The starting design is a 123-residue nanobody modelled against ribose-phosphate pyrophosphokinase, or possibly just one domain of it. All structures and binding outcomes described here are computed, not measured.

Target sequence: MFELTYKDSYHVERTLKYEDYEALMLALSGCVTLPDTLYVTSLTFNGKEVYQGLVGDLYRFLSDTEFLHQN

Starting design: QVQLVESGGGLVQAGGSLRLSCAASGATVDNLLITWFRQAPGKEREFVAAVMPKSGFPTYLPSVKGRFTISRDNAKNTVYLQMSSLKPEDTAVYYCGGRLYGSSGSIYDADYWGQGTQVTVSS

Predicted complex (target, then binder):
């Protein structure tokens, strides 16, 4: 379970939930994606914070990180 | 004001090990996203590793994964980069970068920078 918390273009905090890594990667590669310049205040994987940064850097971060081998 | 000071660089034979240190002041390391970068002559600076402020979750450049380990010692307010199985292509100036927890910015960049420490790996 991933939870993505970001600030939208009006600086309002919003949270999206994804069942697994594949669901999150599909959403990031879809036709309707969050603007690259938005700020992710927190991405959690099973409650553990694994990322904070720009939306535009998420795909690279997730591609470089192996969550199936994390303990 | 946040200051970062690197140490531990030097000359090492291929296959050898070094541990780099990033000592922080002006903020605690559990409130900083601490990132290691490196820059070889004639190349762009590249991300090497980062550690998340609260969780301590580590992230690595794929080419160093399994060889480098980032860790944190909150008592010494210091982040370490343990480098093992070093190769000549790891030769670079290594920089410690930081961003305050909650501050907007890319994980692949930093707001605060150290002076850099040279790592040279000879064959």
């Amino acid at each position: 379970m991933f939870e993505l918390t970001y600030k939208d273009s009006y600086h309002v905090e919003r949270t999206l939930k994804y069942e697994d890594y594949e669901a999150l990667m599909l959403a990031l590669s879809g036709c309707v994606t969050l603007p690259d310049t938005l700020y992710v205040t927190s991405l959690t994987f099973n409650g553990k914070e694994v990322y904070q940064g720009l939306v535009g850097d998420l795909y690279r971060f997730l591609s470089d990180t192996e969550f199936l081998h994390q303990n | 004001q946040v200051q970062l000071v690197e140490s531990g660089g030097g000359l090492v034979q291929a296959g050898g090990s070094l541990r780099l240190s990033c000592a922080a002041s002006g903020a605690t390391v559990d409130n900083l996203l601490i990132t290691w970068f490196r820059q070889a002559p004639g190349k762009e600076r590249e991300f090497v590793a980062a550690v998340m402020p609260k969780s301590g979750f580590p992230t690595y450049l794929p080419s160093v994964k399994g060889r480098f380990t980032i860790s944190r010692d909150n008592a010494k307010n210091t982040v370490y980069l343990q480098m093992s199985s070093l190769k000549p292509e790891d030769t670079a100036v290594y920089y410690c970068g930081g961003r305050l927890y909650g501050s907007s910015g890319s994980i692949y960049d930093a707001d605060y920078w150290g002076q850099g420490t040279q790592v040279t790996v000879s064959s």

Residues are numbered sequentially along each chain, without an antibody numbering scheme. The nanobody sits mainly on two of its binding loops, CDR2 and CDR3. CDR2 lies along the target strand running from Lys48 to Tyr51: binder Met52 rests against it, Ser55 hydrogen-bonds to its backbone, and Phe57 reaches across to target Thr65 and Phe67. In CDR3, Ser103 and Ser104 meet target Tyr39, while binder Ser106, Ile107 and Tyr108 face the target helix carrying Asp57, Arg60 and Phe61. Each variant is built from, and compared with, the best design so far, called the reference. All mutations are in the binder.

## Variant 1: S104E

The CDR3 mutation S104E gives a better predicted binder. Ser104 only leans against target Tyr39, whereas glutamate keeps that contact and adds a salt bridge to target Lys7. A longer, negatively charged side chain reaching a positive partner probably explains the gain. This variant becomes the reference.

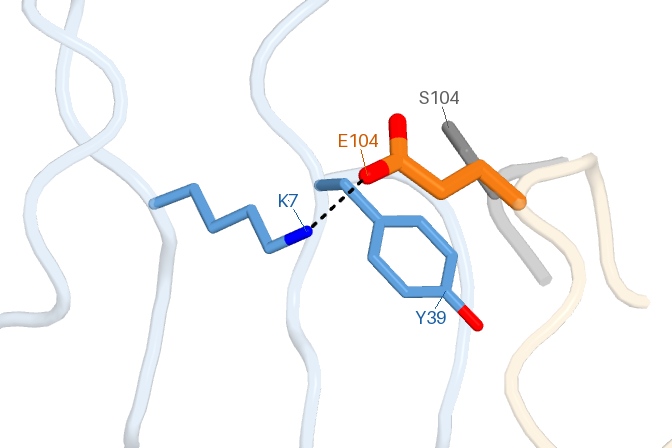
S104E beside target Lys7 and Tyr39, with the old side chain gray, the new one orange and target residues blue, as in all close-ups. Dashes in these pictures mark polar contacts in a single prediction; the text follows the consensus of the predictions, so the two can differ.

## Variant 2: S106Y

With S106Y, also in CDR3, predicted binding is far weaker. Ser106 nestles against target Leu54 and hydrogen-bonds to target Asp57, but the tyrosine variant cannot be placed reliably. The ring may be too large for a space that suits a small hydroxyl side chain. Serine stays.

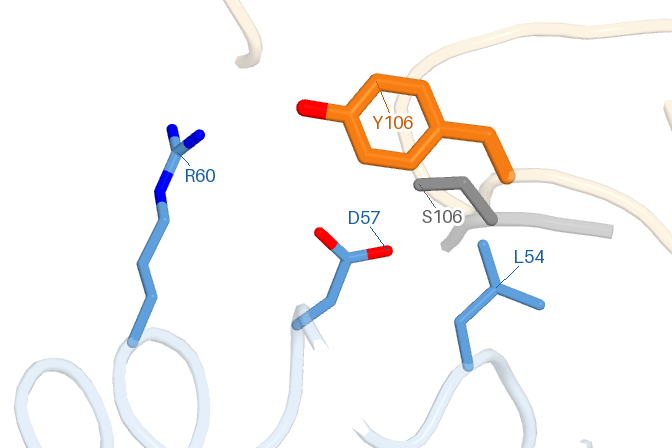
S106Y laid onto the reference pose, near target Leu54, Asp57 and Arg60.

## Variant 3: Y108P

Y108P ranks far lower and is dropped. Tyr108 in CDR3 lies against target Asp57 and Arg60 and hydrogen-bonds to the backbone of target Phe61. With proline, no trustworthy pose emerges. Proline lacks the aromatic ring and hydroxyl and also constrains the backbone, any of which could matter.

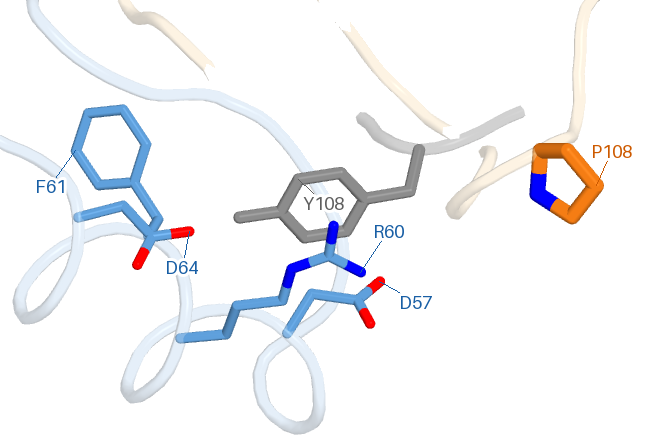
Y108P laid onto the reference pose, with target Asp57, Arg60, Phe61 and Asp64.

## Variant 4: F57L and G102N

Pairing F57L in CDR2 with G102N in CDR3 gives a poorer predicted binder. Phe57 spans target Lys48, Val50, Thr65 and Phe67; leucine reaches only Lys48. Gly102 grazes target Gln52, and asparagine finds no lasting partner. Lost ring packing is a plausible cause despite new contacts elsewhere, though the mutations cannot be separated here. Neither is kept.

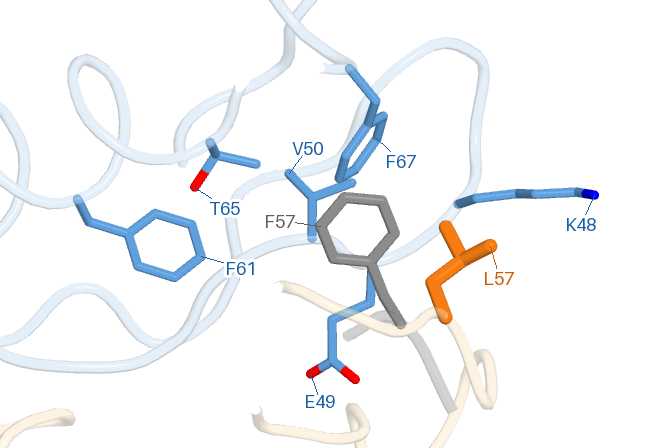
F57L among target residues including Lys48, Val50, Thr65 and Phe67.

## Variant 5: K54R and Y101R

K54R in CDR2 and Y101R in CDR3 are together favored by the calculation. The contacts do not explain why: Lys54 brushes target Glu49 while Arg54 has no stable contact, and binder position 101 only skims target Gln52 before and after. Both mutations enter the reference, with neither individually credited.

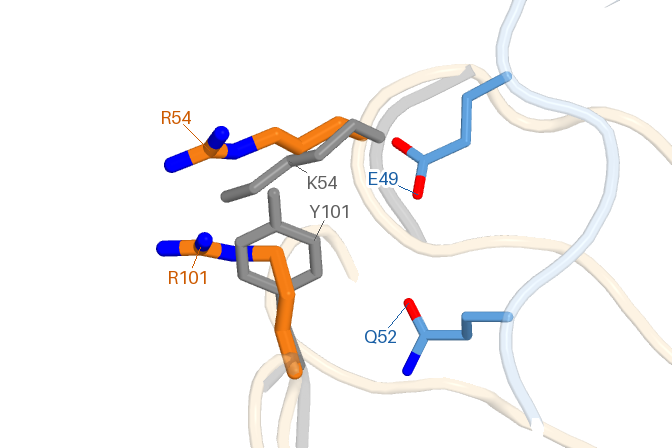
K54R and Y101R with target Glu49 and Gln52.

## Variant 6: R101Y and E104S

Restoring two starting residues through R101Y and E104S makes the modelled interaction much weaker. Tyr101 settles against target Gln52 more fully than arginine does. Ser104 still meets target Tyr39 but loses the salt bridge to target Lys7. That loss probably contributes, given Variant 1, although R101Y may too. The reference stands.

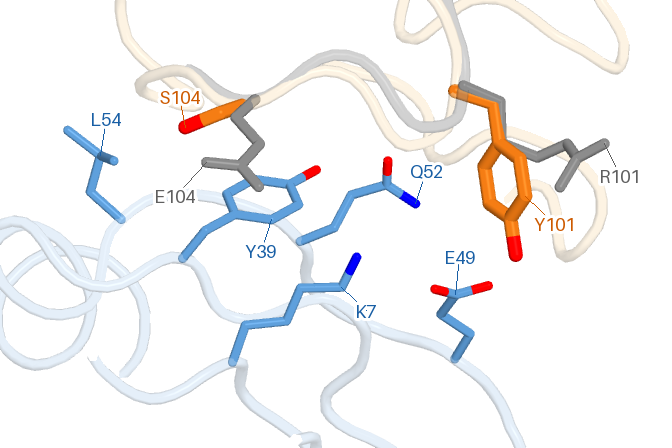
R101Y and E104S with target residues including Lys7, Tyr39 and Gln52.

## Variant 7: S103G and E104S

S103G with E104S ranks far lower. The salt bridge to target Lys7 disappears again, as does the backbone hydrogen bond between binder position 103 and target Tyr39. Gly103 merely grazes target Gln52, and contacts shift elsewhere. Glycine may loosen the loop, compounding the lost charge pair, but its share is unknown. Both mutations are discarded.

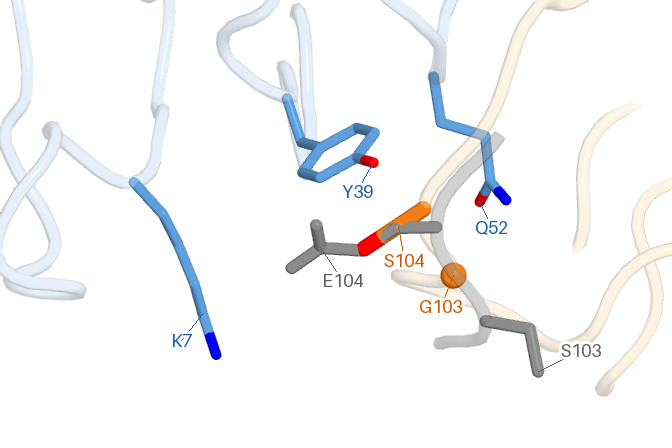
S103G and E104S beside target Lys7, Tyr39 and Gln52.

## Variant 8: F57M

F57M yields a much poorer predicted binder. Like leucine, methionine keeps target Lys48 but gives up target Val50, Thr65 and Phe67. This single mutation suggests that being hydrophobic is not enough, and that the patch needs the broad, flat face of a ring. Phe57 remains in the binder.

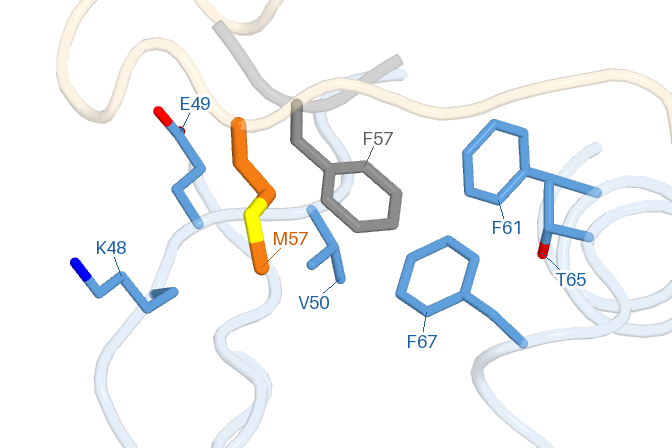
F57M among target residues including Lys48, Val50, Thr65 and Phe67.

## Variant 9: S55R and S106L

The combination of S55R and S106L is strongly disfavored by the calculation and is set aside. The two serines hydrogen-bond to the target, at the Glu49 backbone and Asp57 respectively, while the variant has no dependable pose. Either larger side chain could crowd its site.

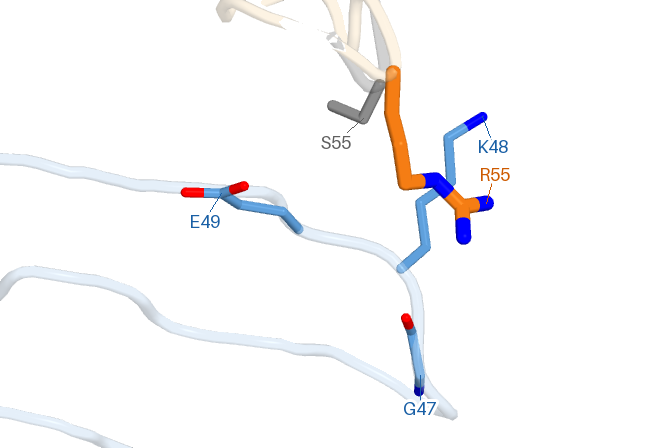
S55R laid onto the reference pose, beside target Gly47, Lys48 and Glu49.

## Variant 10: S106M

S106M makes predicted binding far weaker. Methionine still touches target Leu54, but the hydrogen bond to target Asp57 is gone, and binder Pro53 loses target Gln52. Hydrophobic contact apparently cannot replace a compact hydroxyl paired with a carboxylate. The reference keeps serine.

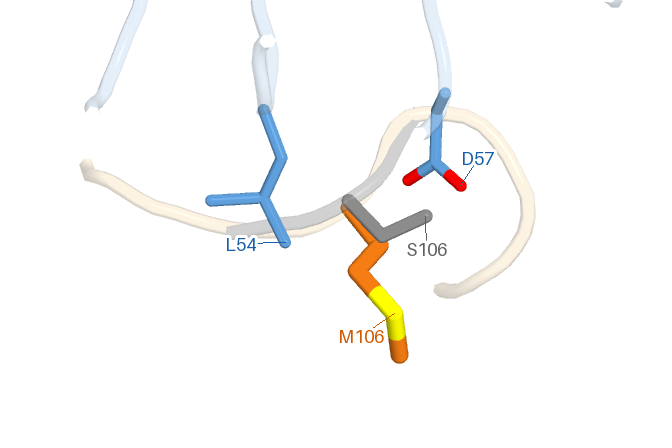
S106M beside target Leu54 and Asp57.

## Variant 11: S55D and S106G

Together, S55D and S106G rank lower. Asp55 preserves the hydrogen bond to the target's Glu49 backbone but not serine's packing against target Lys48 and Glu49. Gly106 loses target Leu54 and Asp57, and other contacts rearrange. Repulsion from target Glu49 and the missing hydroxyl at binder position 106 are both possible causes. Neither mutation is retained.

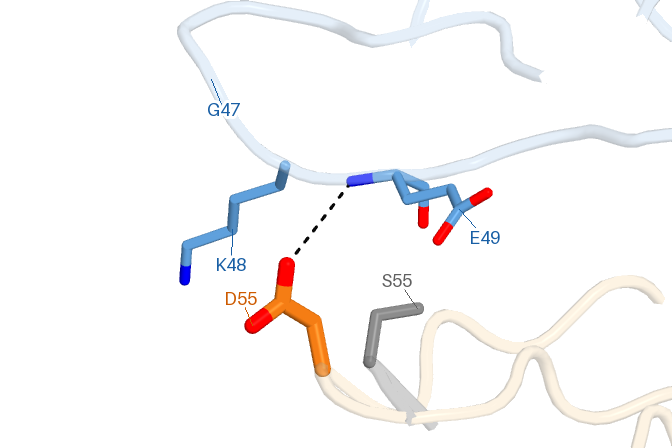
S55D beside target Gly47, Lys48 and Glu49.

## Variant 12: Y108Q

With Y108Q, the modelled interaction gets much weaker. Tyrosine's contacts along the target helix give way to an uncertain pose. Glutamine can hydrogen-bond and lacks proline's backbone constraint, so the two results at this position point toward a need for tyrosine's ring and reach. Tyrosine stays.

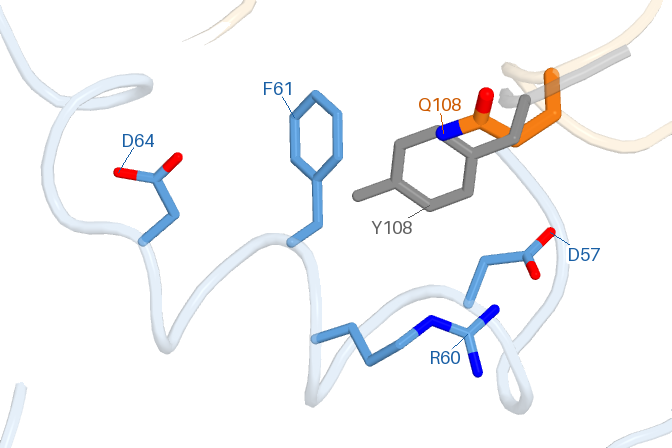
Y108Q with target Asp57, Arg60, Phe61 and Asp64.

## Variant 13: D109N

D109N in CDR3 ranks higher and joins the reference. Neither aspartate nor asparagine holds a steady contact with the target, although binder Leu33 picks up target Gln52, a contact that comes and goes among variants. Removing a negative charge might alter loop shape or electrostatics, but the contacts leave the reason open.

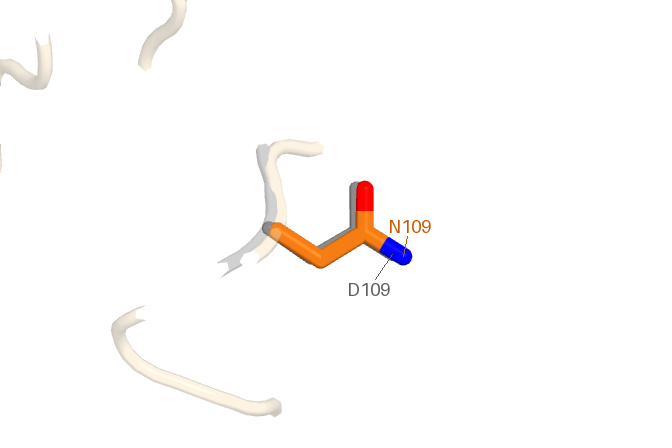
D109N, with no target residue close enough to be drawn.

## Variant 14: S55A

S55A is a far poorer predicted binder and is not kept. Serine fits against target Lys48 and Glu49 and hydrogen-bonds to the latter's backbone. Alanine holds none of these contacts, and binder Phe57 also loses target Leu68. Since only a hydroxyl is removed, that group probably helps pin CDR2 to the strand.

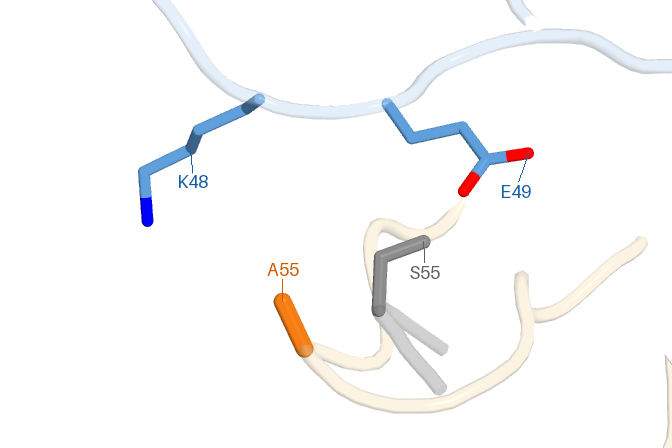
S55A beside target Lys48 and Glu49.

## Variant 15: G105Q

G105Q in CDR3 is heavily disfavored by the calculation. Both residues only brush target Tyr39, Gly53 and Leu54, so local contacts offer no explanation. Elsewhere, binder Arg99 gains a hydrogen bond to target Tyr39, while binder Leu33 and Phe57 lose packing. Glycine, which stays, may permit a backbone shape that glutamine resists.

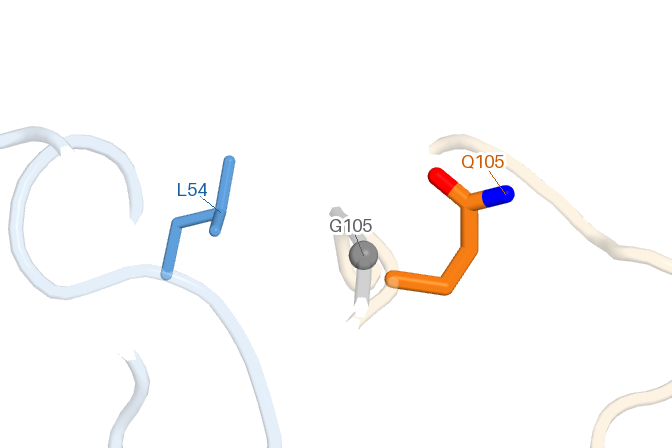
G105Q near target Leu54.

## Variant 16: M52K

After M52K in CDR2, predicted binding is much weaker. Methionine lies against target Val50 and Tyr51, whereas the lysine variant finds no convincing placement. Burying a charge against these largely nonpolar side chains is probably costly. Methionine is retained.

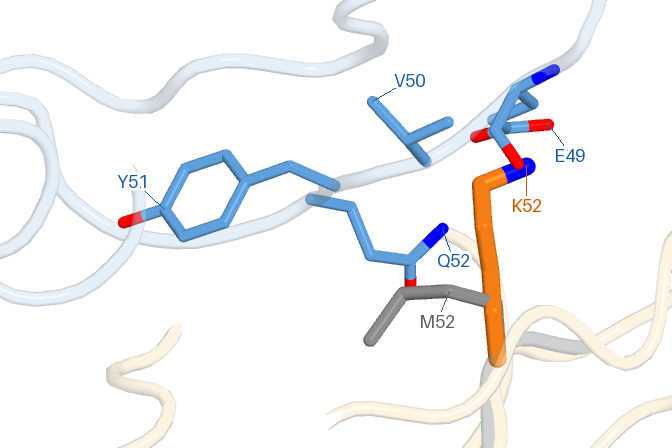
M52K laid onto the reference pose, with target Glu49, Val50, Tyr51 and Gln52.

## Variant 17: L33F

L33F in CDR1 ranks lower. Both side chains touch target Gln52, but binder Pro53 loses that residue, and the hydrogen bonds from binder Thr59 to target Thr65 and binder Ser103 to target Tyr39 disappear. The larger ring may nudge neighbouring loops, with new contacts from binder Met52 and Arg99 failing to compensate. Leucine stays.

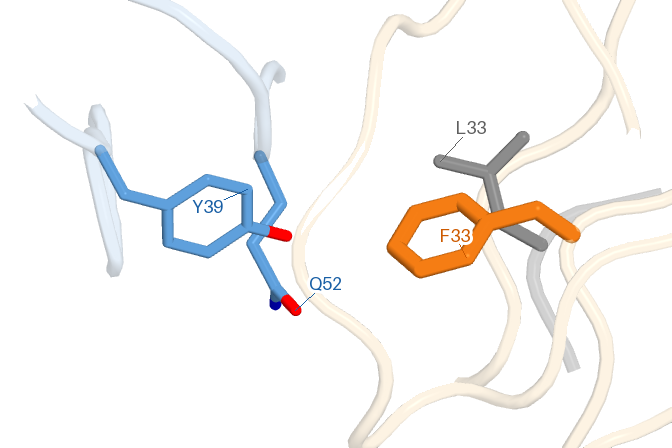
L33F near target Tyr39 and Gln52.

## The final design and what the target wants

The best design overall is Variant 13, carrying K54R, Y101R, S104E and D109N. It ranks far above the start, and its interface is predicted with confidence.

Final design: QVQLVESGGGLVQAGGSLRLSCAASGATVDNLLITWFRQAPGKEREFVAAVMPRSGFPTYLPSVKGRFTISRDNAKNTVYLQMSSLKPEDTAVYYCGGRLRGSEGSIYNADYWGQGTQVTVSS

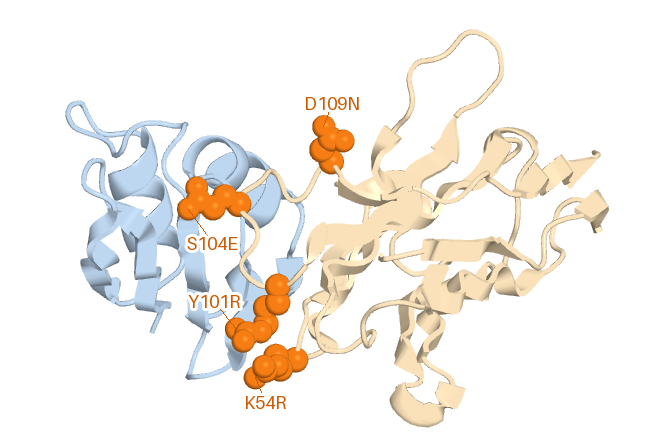
The whole final complex, with the target pale blue, the binder pale orange and side chains that differ from the start as orange spheres.

Along the target strand, the predictions favor a CDR2 with hydrophobic Met52 against target Val50 and Tyr51, a small hydroxyl at Ser55 for the target's Glu49 backbone, and aromatic Phe57 spanning target Lys48, Val50, Thr65, Phe67 and Leu68. In CDR3, they favor acidic Glu104 opposite target Lys7, compact Ser106 hydrogen-bonded to target Asp57, and Tyr108 along the helix. Binder Thr59 and Ile107 also contact target Phe61, but alternatives there are untested. The binder's Arg54 and Arg101, as a pair, and its neutral Asn109 are favored for reasons the contacts do not reveal.

The calculations argue against enlarging binder Ser55 or Ser106 or removing their hydroxyls, giving up the aromatic rings at 57 and 108, placing lysine at 52, and adding bulk at Gly105 or Leu33.